Target, a bacterial PII-uridylyltransferase/glutamine-synthetase adenylyltransferase domain-containing protein: MRLRPSGSSGLLVSHIKAFGEYQTNKAWTWEQQALIKARPICGDSALAARFTRMRKKIITRPRDRNDLQKEVTSMRERMRREHQAAGPDVFDLKQGPGAMVDIEFLVQFLVLLNARRHPALAAWTDTVRLLETLARCNVMDKKTALSLKETYLAYRSEIHRCSLQEKPARVPEKKFSGQGRKVAEIWRYFLG

Starting design, a 63-residue minibinder: SPPSLVVDRDEGNATVTITLDEDDPDRLTFVIESKDGSRKETIEGPNSDEMILYALFLAYFNF

Backbone model:
Amino acid sequence: MRLRPSGSSGLLVSHIKAFGEYQTNKAWTWEQQALIKARPICGDSALAARFTRMRKKIITRPRDRNDLQKEVTSMRERMRREHQAAGPDVFDLKQGPGAMVDIEFLVQFLVLLNARRHPALAAWTDTVRLLETLARCNVMDKKTALSLKETYLAYRSEIHRCSLQEKPARVPEKKFSGQGRKVAEIWRYFLG
Amino acid sequence: SPPSLVVDRDEGNATVTITLDEDDPDRLTFVIESKDGSRKETIEGPNSDEMILYALFLAYFNF
């Protein structure tokens, strides 16, 4: 089997190298987290059916809680270290402590941990729908799920506003400090 | 034209188009494209679930 350049040659060489390192480093939990949010939107029906079967099979695999918790936490810490800090007066709406990505990682952890027993968790790619389903399945209490949903939507709205202004997804630290602390508390409860 | 599938990442910045290689049924081509049109990367690899997952990983974590 042969990899062929189909666009920028420098980028293809980088991806070939990263694929080899990726397999060696056993980053399978990370690709499974990515799969949660992925859905076919158009194209060949046989490929779509294959994709959907693959997605459901992977998401509903049996999981060891301690192993999954360590892998999800490790990936989040690696992302945080590799992301440039915003500084003490600025809140990064995506990558900051208690920001959007922390909500997404928490939801993805709970989906992977519980989807075998609660197959409805494999039916959705949308984080808001998944929060609602987690509450419905009693994996997360309704008050906590509602709080995360409201905070997630507030972050998305502000990110959209920044995008329309052609600015980074960053705001003054105080704007979401309460919401950020609450997300961090919920994270510690589930992921320690 | 060869069979293809567009996969979207919910709340994401990119789509992935998966296409069976016209000349080799054991290969896939992936076009990862930002929704704002500013970035497009093409990779090729084996026709396997593992390669599909890798392409989605790139779209999710590198775009």

The site combined a target strand, Ala38 to Gly43, with surrounding helices and loops. The binder's first strand paired with that strand, while its helix lay against target residues including Trp30, Leu35, Phe51 and Met54. All structures and outcomes here came from prediction rather than measurement, and real binding may differ. Each mutant was compared with the reference, the best design up to that point, initially the starting design.

## Glu11Tyr + Gly45Met

Binder Glu11 formed a salt bridge with target Arg156 but lay near the like-charged Asp126; Gly45 grazed target Met1. Under these substitutions, the predicted interface became neither stronger nor weaker. Tyr11 hydrogen-bonded to target Arg156, perhaps compensating for the salt bridge, while Met45 found no steady contact.

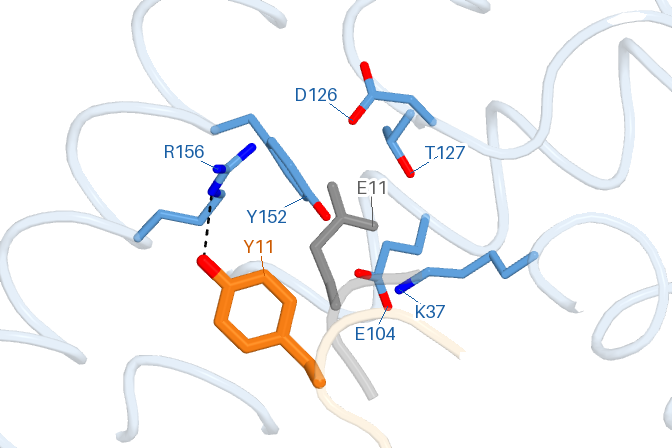
Glu11Tyr near target Asp126, Tyr152 and Arg156, with the old side chain gray, the new one orange and target residues blue. Throughout, dashed lines are the polar contacts of just the one model drawn; the text goes by what most predictions agree on, which may be fewer bonds.

## Val7Tyr

Val7, on the binder's first strand, packed against target Ala38, Arg39 and Phe51. Per the model, tyrosine probably impaired recognition severely. It retained Ala38 and Phe51 but lost Arg39, and binder Leu56 came away from target Ala38. The ring was probably too bulky for this space.

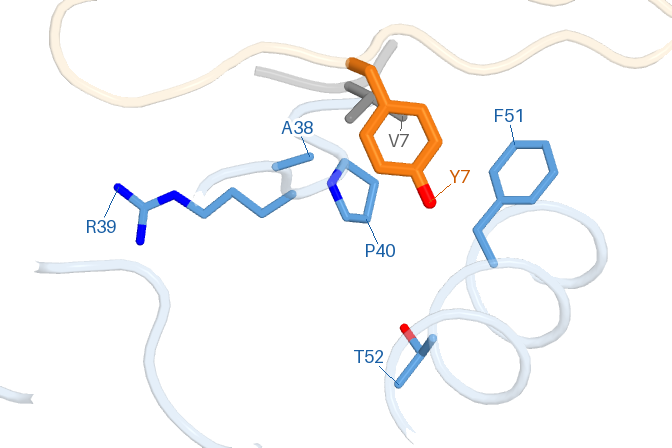
Val7Tyr with target Ala38, Arg39 and Phe51.

## Leu5Asp

Binder Leu5 nestled among target Pro40, Gly43, Leu47, Ala48 and Phe51. The binder bearing aspartate fell far below the reference in predicted binding. The model could not place it reliably, probably because burying a charge in this hydrophobic pocket was too costly.

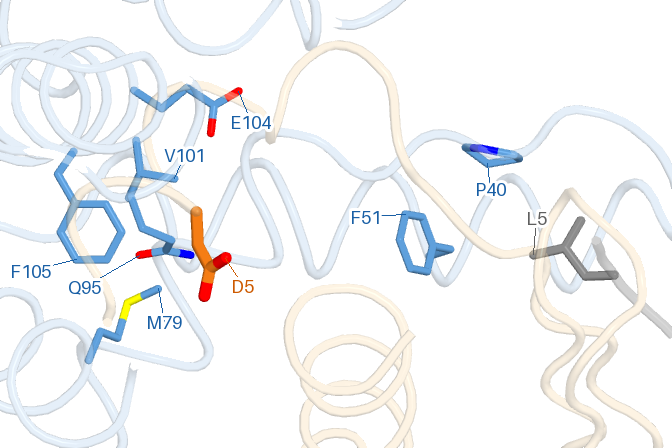
Leu5Asp laid onto the earlier design's pose, with target residues including Pro40 and Phe51.

## Glu44Gln

Glu44, on the binder's fourth strand, only brushed target Leu12. In the glutamine mutant, predicted binding was about as strong as in the reference. Gln44 touched target Arg4 and Leu12 just as lightly, suggesting that the charge contributed little in this pose.

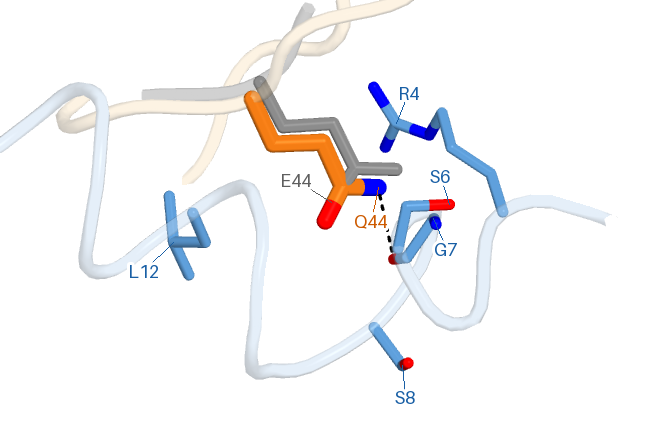
Glu44Gln near target Arg4 and Leu12.

## Val6Trp

Binder Val6 lay against target Ile41 and Cys42 and shared backbone hydrogen bonds with them. With tryptophan, the modelled interface kept roughly the same strength. Those contacts all survived, probably because the pairing depended on the backbone and the side chain had room.

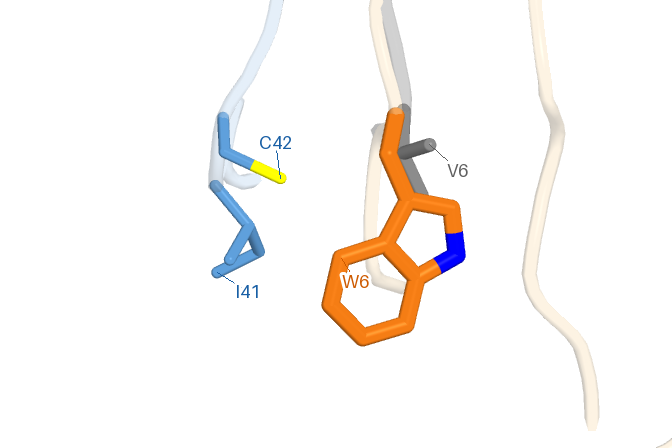
Val6Trp beside target Ile41 and Cys42.

## Ser4His

Binder Ser4 made a backbone hydrogen bond with target Asp44. According to the model, histidine probably left recognition intact. It made the same bond, which required no particular side chain.

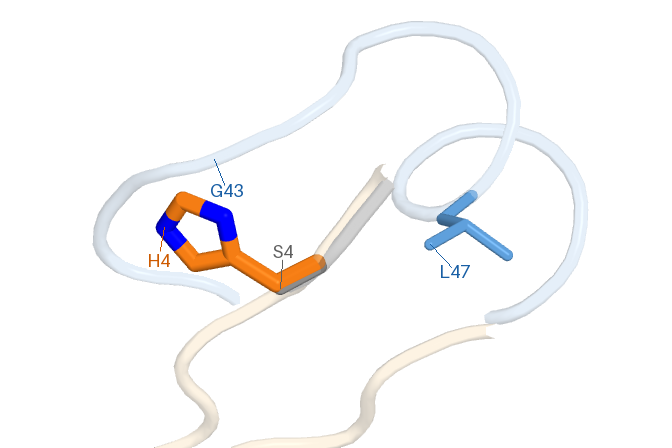
Ser4His near target Gly43 and Leu47.

## Pro3Tyr + Asp10Glu

Binder Pro3 rested on target Asp44. Asp10, in a binder loop, hydrogen-bonded to target Lys37 and packed on Thr125 and the like-charged Asp126. The double mutant performed like the reference in the prediction. Tyr3 still touched target Asp44, and Glu10 gained a salt bridge with target Arg39, but the likely repulsion from Asp126 remained.

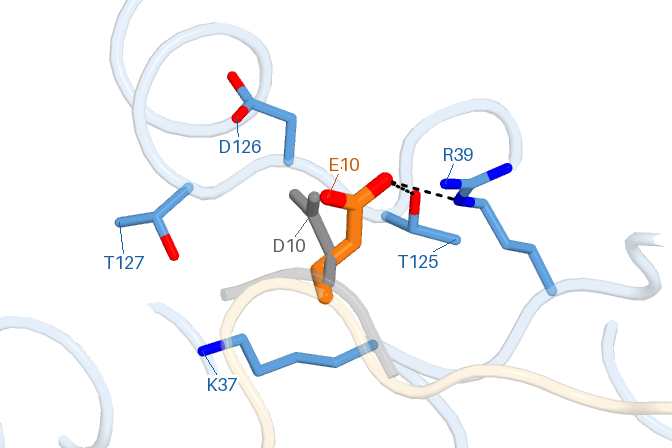
Asp10Glu among target Lys37, Arg39, Thr125 and Asp126.

## Ile52Lys + Phe57Ile

On the binder helix, Ile52 packed against target Phe51 and Met54, and Phe57 against target Trp30 and Glu31. In this mutant, computed binding was weaker than in the reference. Lys52 lost Phe51 and brought a positive charge near target Arg50, whose bonds to binder Asn47 and Asp49 disappeared. Ile57 kept its neighbors and added target Tyr22. The lysine seemed the likelier cause, though it was never tried alone.

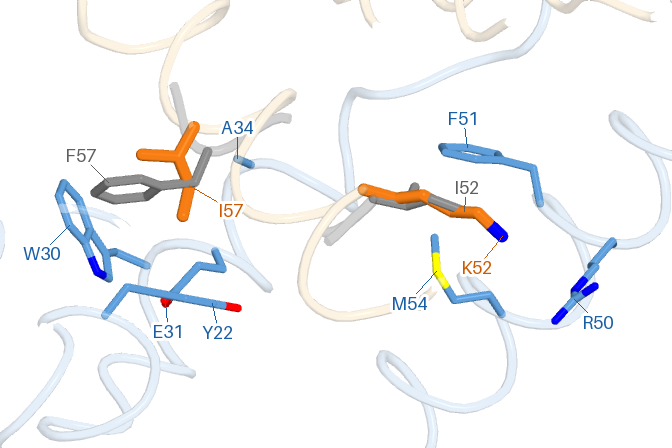
Ile52Lys + Phe57Ile with target Trp30, Glu31, Arg50, Phe51 and Met54.

## Asp10Thr + Asn62Phe

Binder Asp10 sat beside target Lys37, Thr125 and Asp126, while Asn62, just past the binder helix, had no lasting contact. Under this pair, the predicted interface became stronger, and the mutant became the reference. Thr10 hydrogen-bonded to target Lys37 and Thr125, binder Glu11 gained hydrogen bonds to target Thr127, and Phe62 packed on target Leu12 and His15. Relief of charge repulsion, new hydrophobic contact, or both could have been responsible.

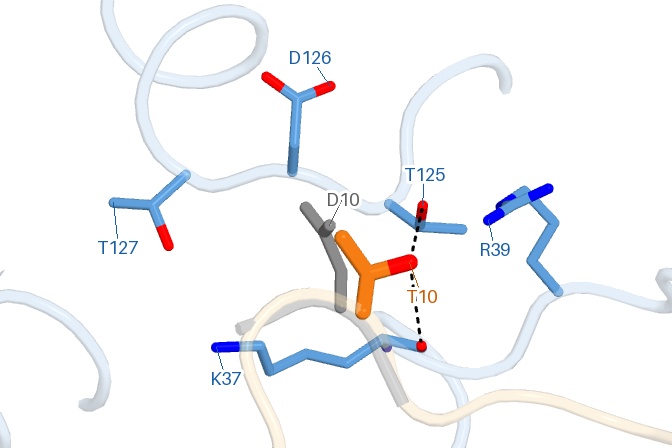
Asp10Thr among target Lys37, Thr125, Asp126 and Thr127.

## Leu5Asn + Ile43Tyr

Binder Leu5 filled its hydrophobic pocket, and Ile43, on the fourth strand, touched target Leu3. Per the model, these substitutions probably harmed recognition greatly. Asn5 hydrogen-bonded to the backbone of target Cys42 and Asp44 but lost Pro40 and Phe51, while Tyr43 lay on target His15. Together with Leu5Asp, this suggested that polar groups could not replace leucine's packing, although Tyr43 may have contributed.

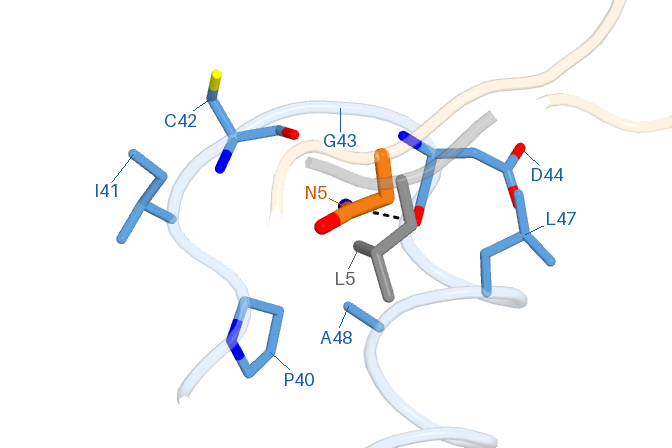
Leu5Asn with target Pro40, Cys42, Asp44 and Leu47.

## Tyr60Ile

In the reference, Tyr60 on the binder helix packed against target Ala34. The binder bearing isoleucine underperformed the reference in the model. Ile60 still touched Ala34, and binder Glu11 slipped off target Asp126, which hardly explained the decline. Tyrosine's reach may have mattered, since it had hydrogen-bonded to target Gln108 in the starting design.

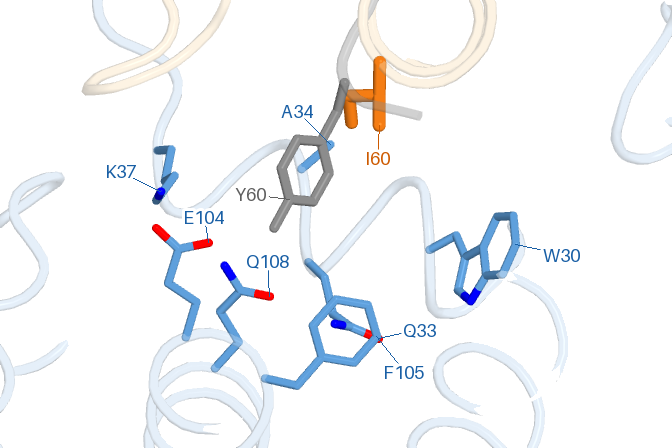
Tyr60Ile near target Ala34, Lys37, Glu104 and Gln108.

## Asn13Thr + Glu50Tyr

Binder loop residue Asn13 had no stable contact, and Glu50 on the helix grazed target Asn25. In this mutant, predicted binding was much weaker than in the reference. Thr13 stayed clear of the target, while Tyr50 packed on target Asn25, Lys26 and Ala27 and hydrogen-bonded to the Asn25 backbone. Binder Glu11 lost its holds on target Asp126 and the Thr127 backbone. The binder may have shifted, but the cause remained unclear.

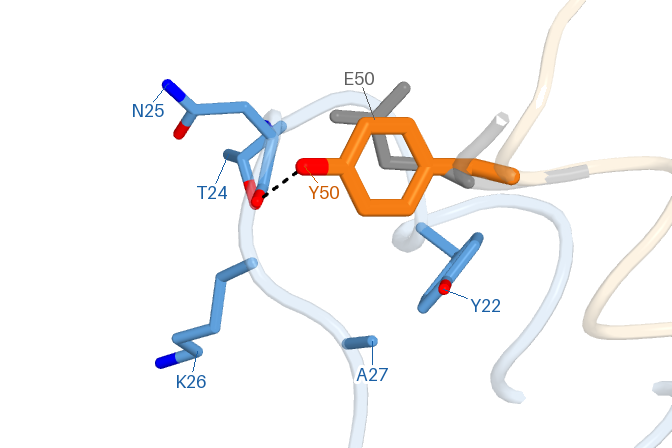
Glu50Tyr beside target Asn25, Lys26 and Ala27.

## Glu44Asp

Binder Glu44 by now formed salt bridges with target Arg2 and Arg4, plus a backbone hydrogen bond with Arg2. With aspartate, the computed interface grew neither stronger nor weaker. The shorter acid preserved these contacts, so length apparently mattered little.

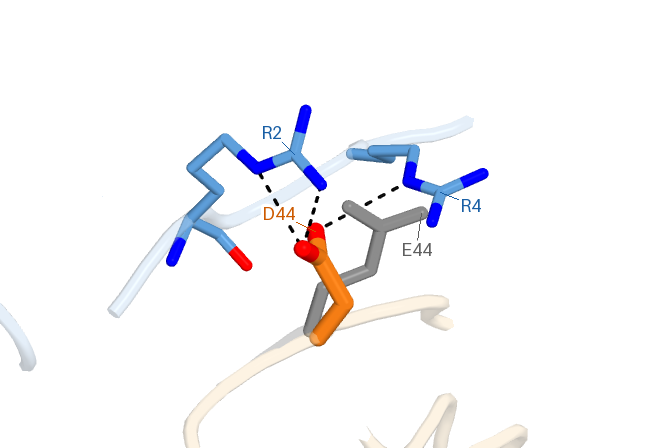
Glu44Asp with target Arg2 and Arg4.

## Arg9Ile

Arg9, on the binder's first strand, lay close to the like-charged target Lys37. Per the model, isoleucine probably enhanced recognition, and this mutant became the reference. Ile9 packed on target Ala38, and binder Leu56 gained contact with target Leu35. Exchanging a repelled charge for a hydrophobic side chain well suited to strands probably let the binder sit more snugly.

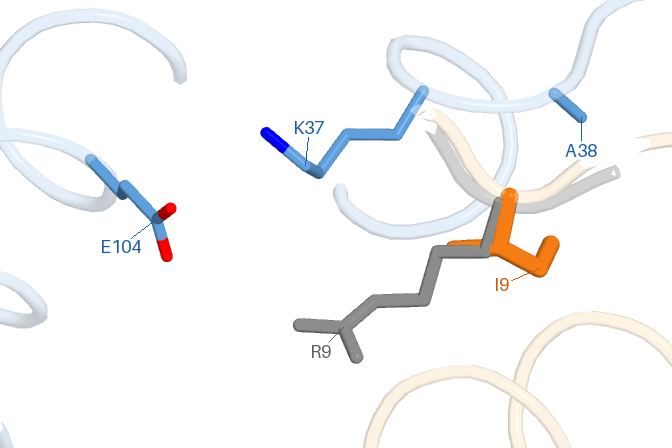
Arg9Ile near target Lys37, Ala38 and Glu104.

## Asn47Glu

Asn47, in the loop before the binder helix, hydrogen-bonded to target Arg50. The binder bearing glutamate was predicted to match the reference. Glu47 made a salt bridge instead, perhaps adding little because binder Asp49 already paired with that arginine.

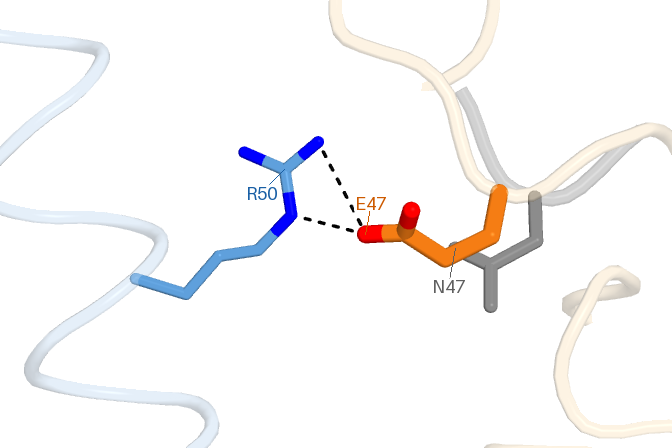
Asn47Glu with target Arg50.

## Ile18Asp + Ser34Trp

Ile18, on the binder's second strand, lightly touched target Leu47 and Phe51; Ser34, on the third, had no steady contact. In this mutant, modelled binding was weaker than in the reference. Asp18 brushed only Leu47, and Trp34 did not engage the target. An acid beside the hydrophobic patch, or a disturbed binder fold, might have explained the decline.

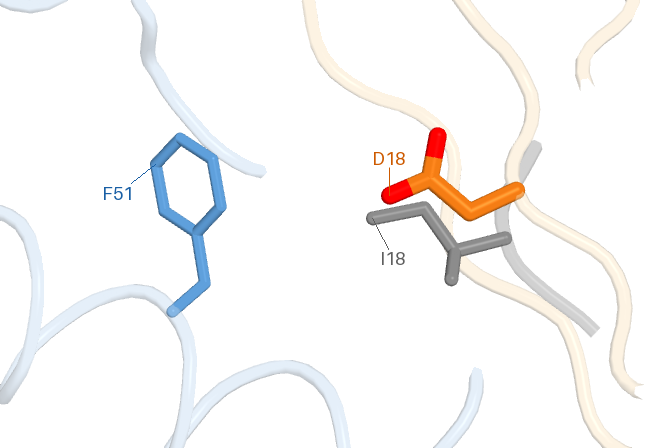
Ile18Asp near target Phe51.

## Thr10Ser + Tyr54Phe

Binder Thr10 hydrogen-bonded to target Lys37 and Thr125 and packed on Asp126, while Tyr54 on the helix touched target Ile16. Under these substitutions, the predicted interface was about as strong as before. Ser10 lost Asp126 but still bonded to Lys37 and Thr125, and Phe54 packed on target Leu3 and Ile16. Threonine's methyl and tyrosine's hydroxyl both appeared dispensable.

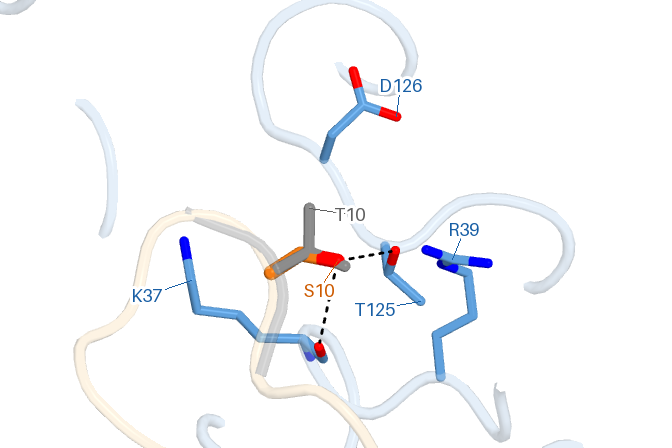
Thr10Ser among target Lys37, Thr125 and Asp126.

## Glu41Val

Glu41, on the binder's fourth strand, packed against target Leu12. In the model, valine probably left recognition unchanged. It kept that contact, and binder Lys40 and Thr42 gained backbone hydrogen bonds to target Ser6 and Arg4, while binder Tyr54 lost target Ile16. Extra pairing with the target's N-terminal segment apparently brought no net benefit.

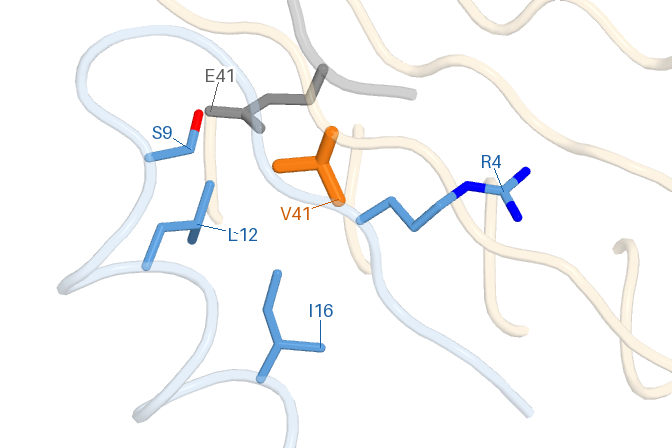
Glu41Val near target Arg4, Leu12 and Ile16.

## The final design

The best design carried Arg9Ile + Asp10Thr + Asn62Phe and was predicted to bind far better than the start, with a confidently modelled interface.

Final sequence: SPPSLVVDITEGNATVTITLDEDDPDRLTFVIESKDGSRKETIEGPNSDEMILYALFLAYFFF

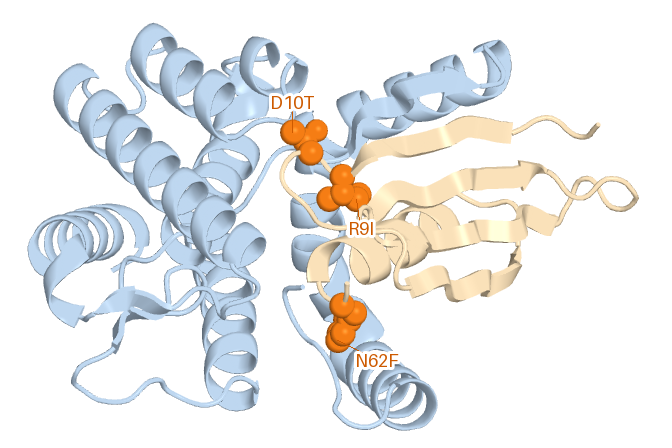
The final complex, with the target pale blue, the binder pale orange and side chains that differ from the start as orange spheres.

## What the target wanted

The predictions favored a binder strand paired with target Lys37 to Asp44, with leucine at binder position 5 in the pocket of target Pro40, Leu47, Ala48 and Phe51, a compact valine at 7, and isoleucine at 9 against target Ala38. Binder positions 4 and 6 bonded through the backbone and accepted larger side chains. At 10, a small neutral hydroxyl side chain suited target Lys37 and Thr125, though threonine's benefit was never separated from that of binder Phe62 on target Leu12 and His15.

Along the binder helix, the favored design placed hydrophobic Ile52, Leu53, Leu56, Phe57 and Phe61 against the target helices and Asp49 beside target Arg50. Tyrosine was preferred to isoleucine at binder position 60, where it finally hydrogen-bonded to target Glu104 and Gln108.

The predictions argued against polar residues at binder position 5, bulk at 7 and positive charge at 9. Less certainly, because they came in pairs, they disfavored lysine at 52, aspartate at 18 and tyrosine at 50. Added contacts at the rim did not by themselves ensure better predicted binding.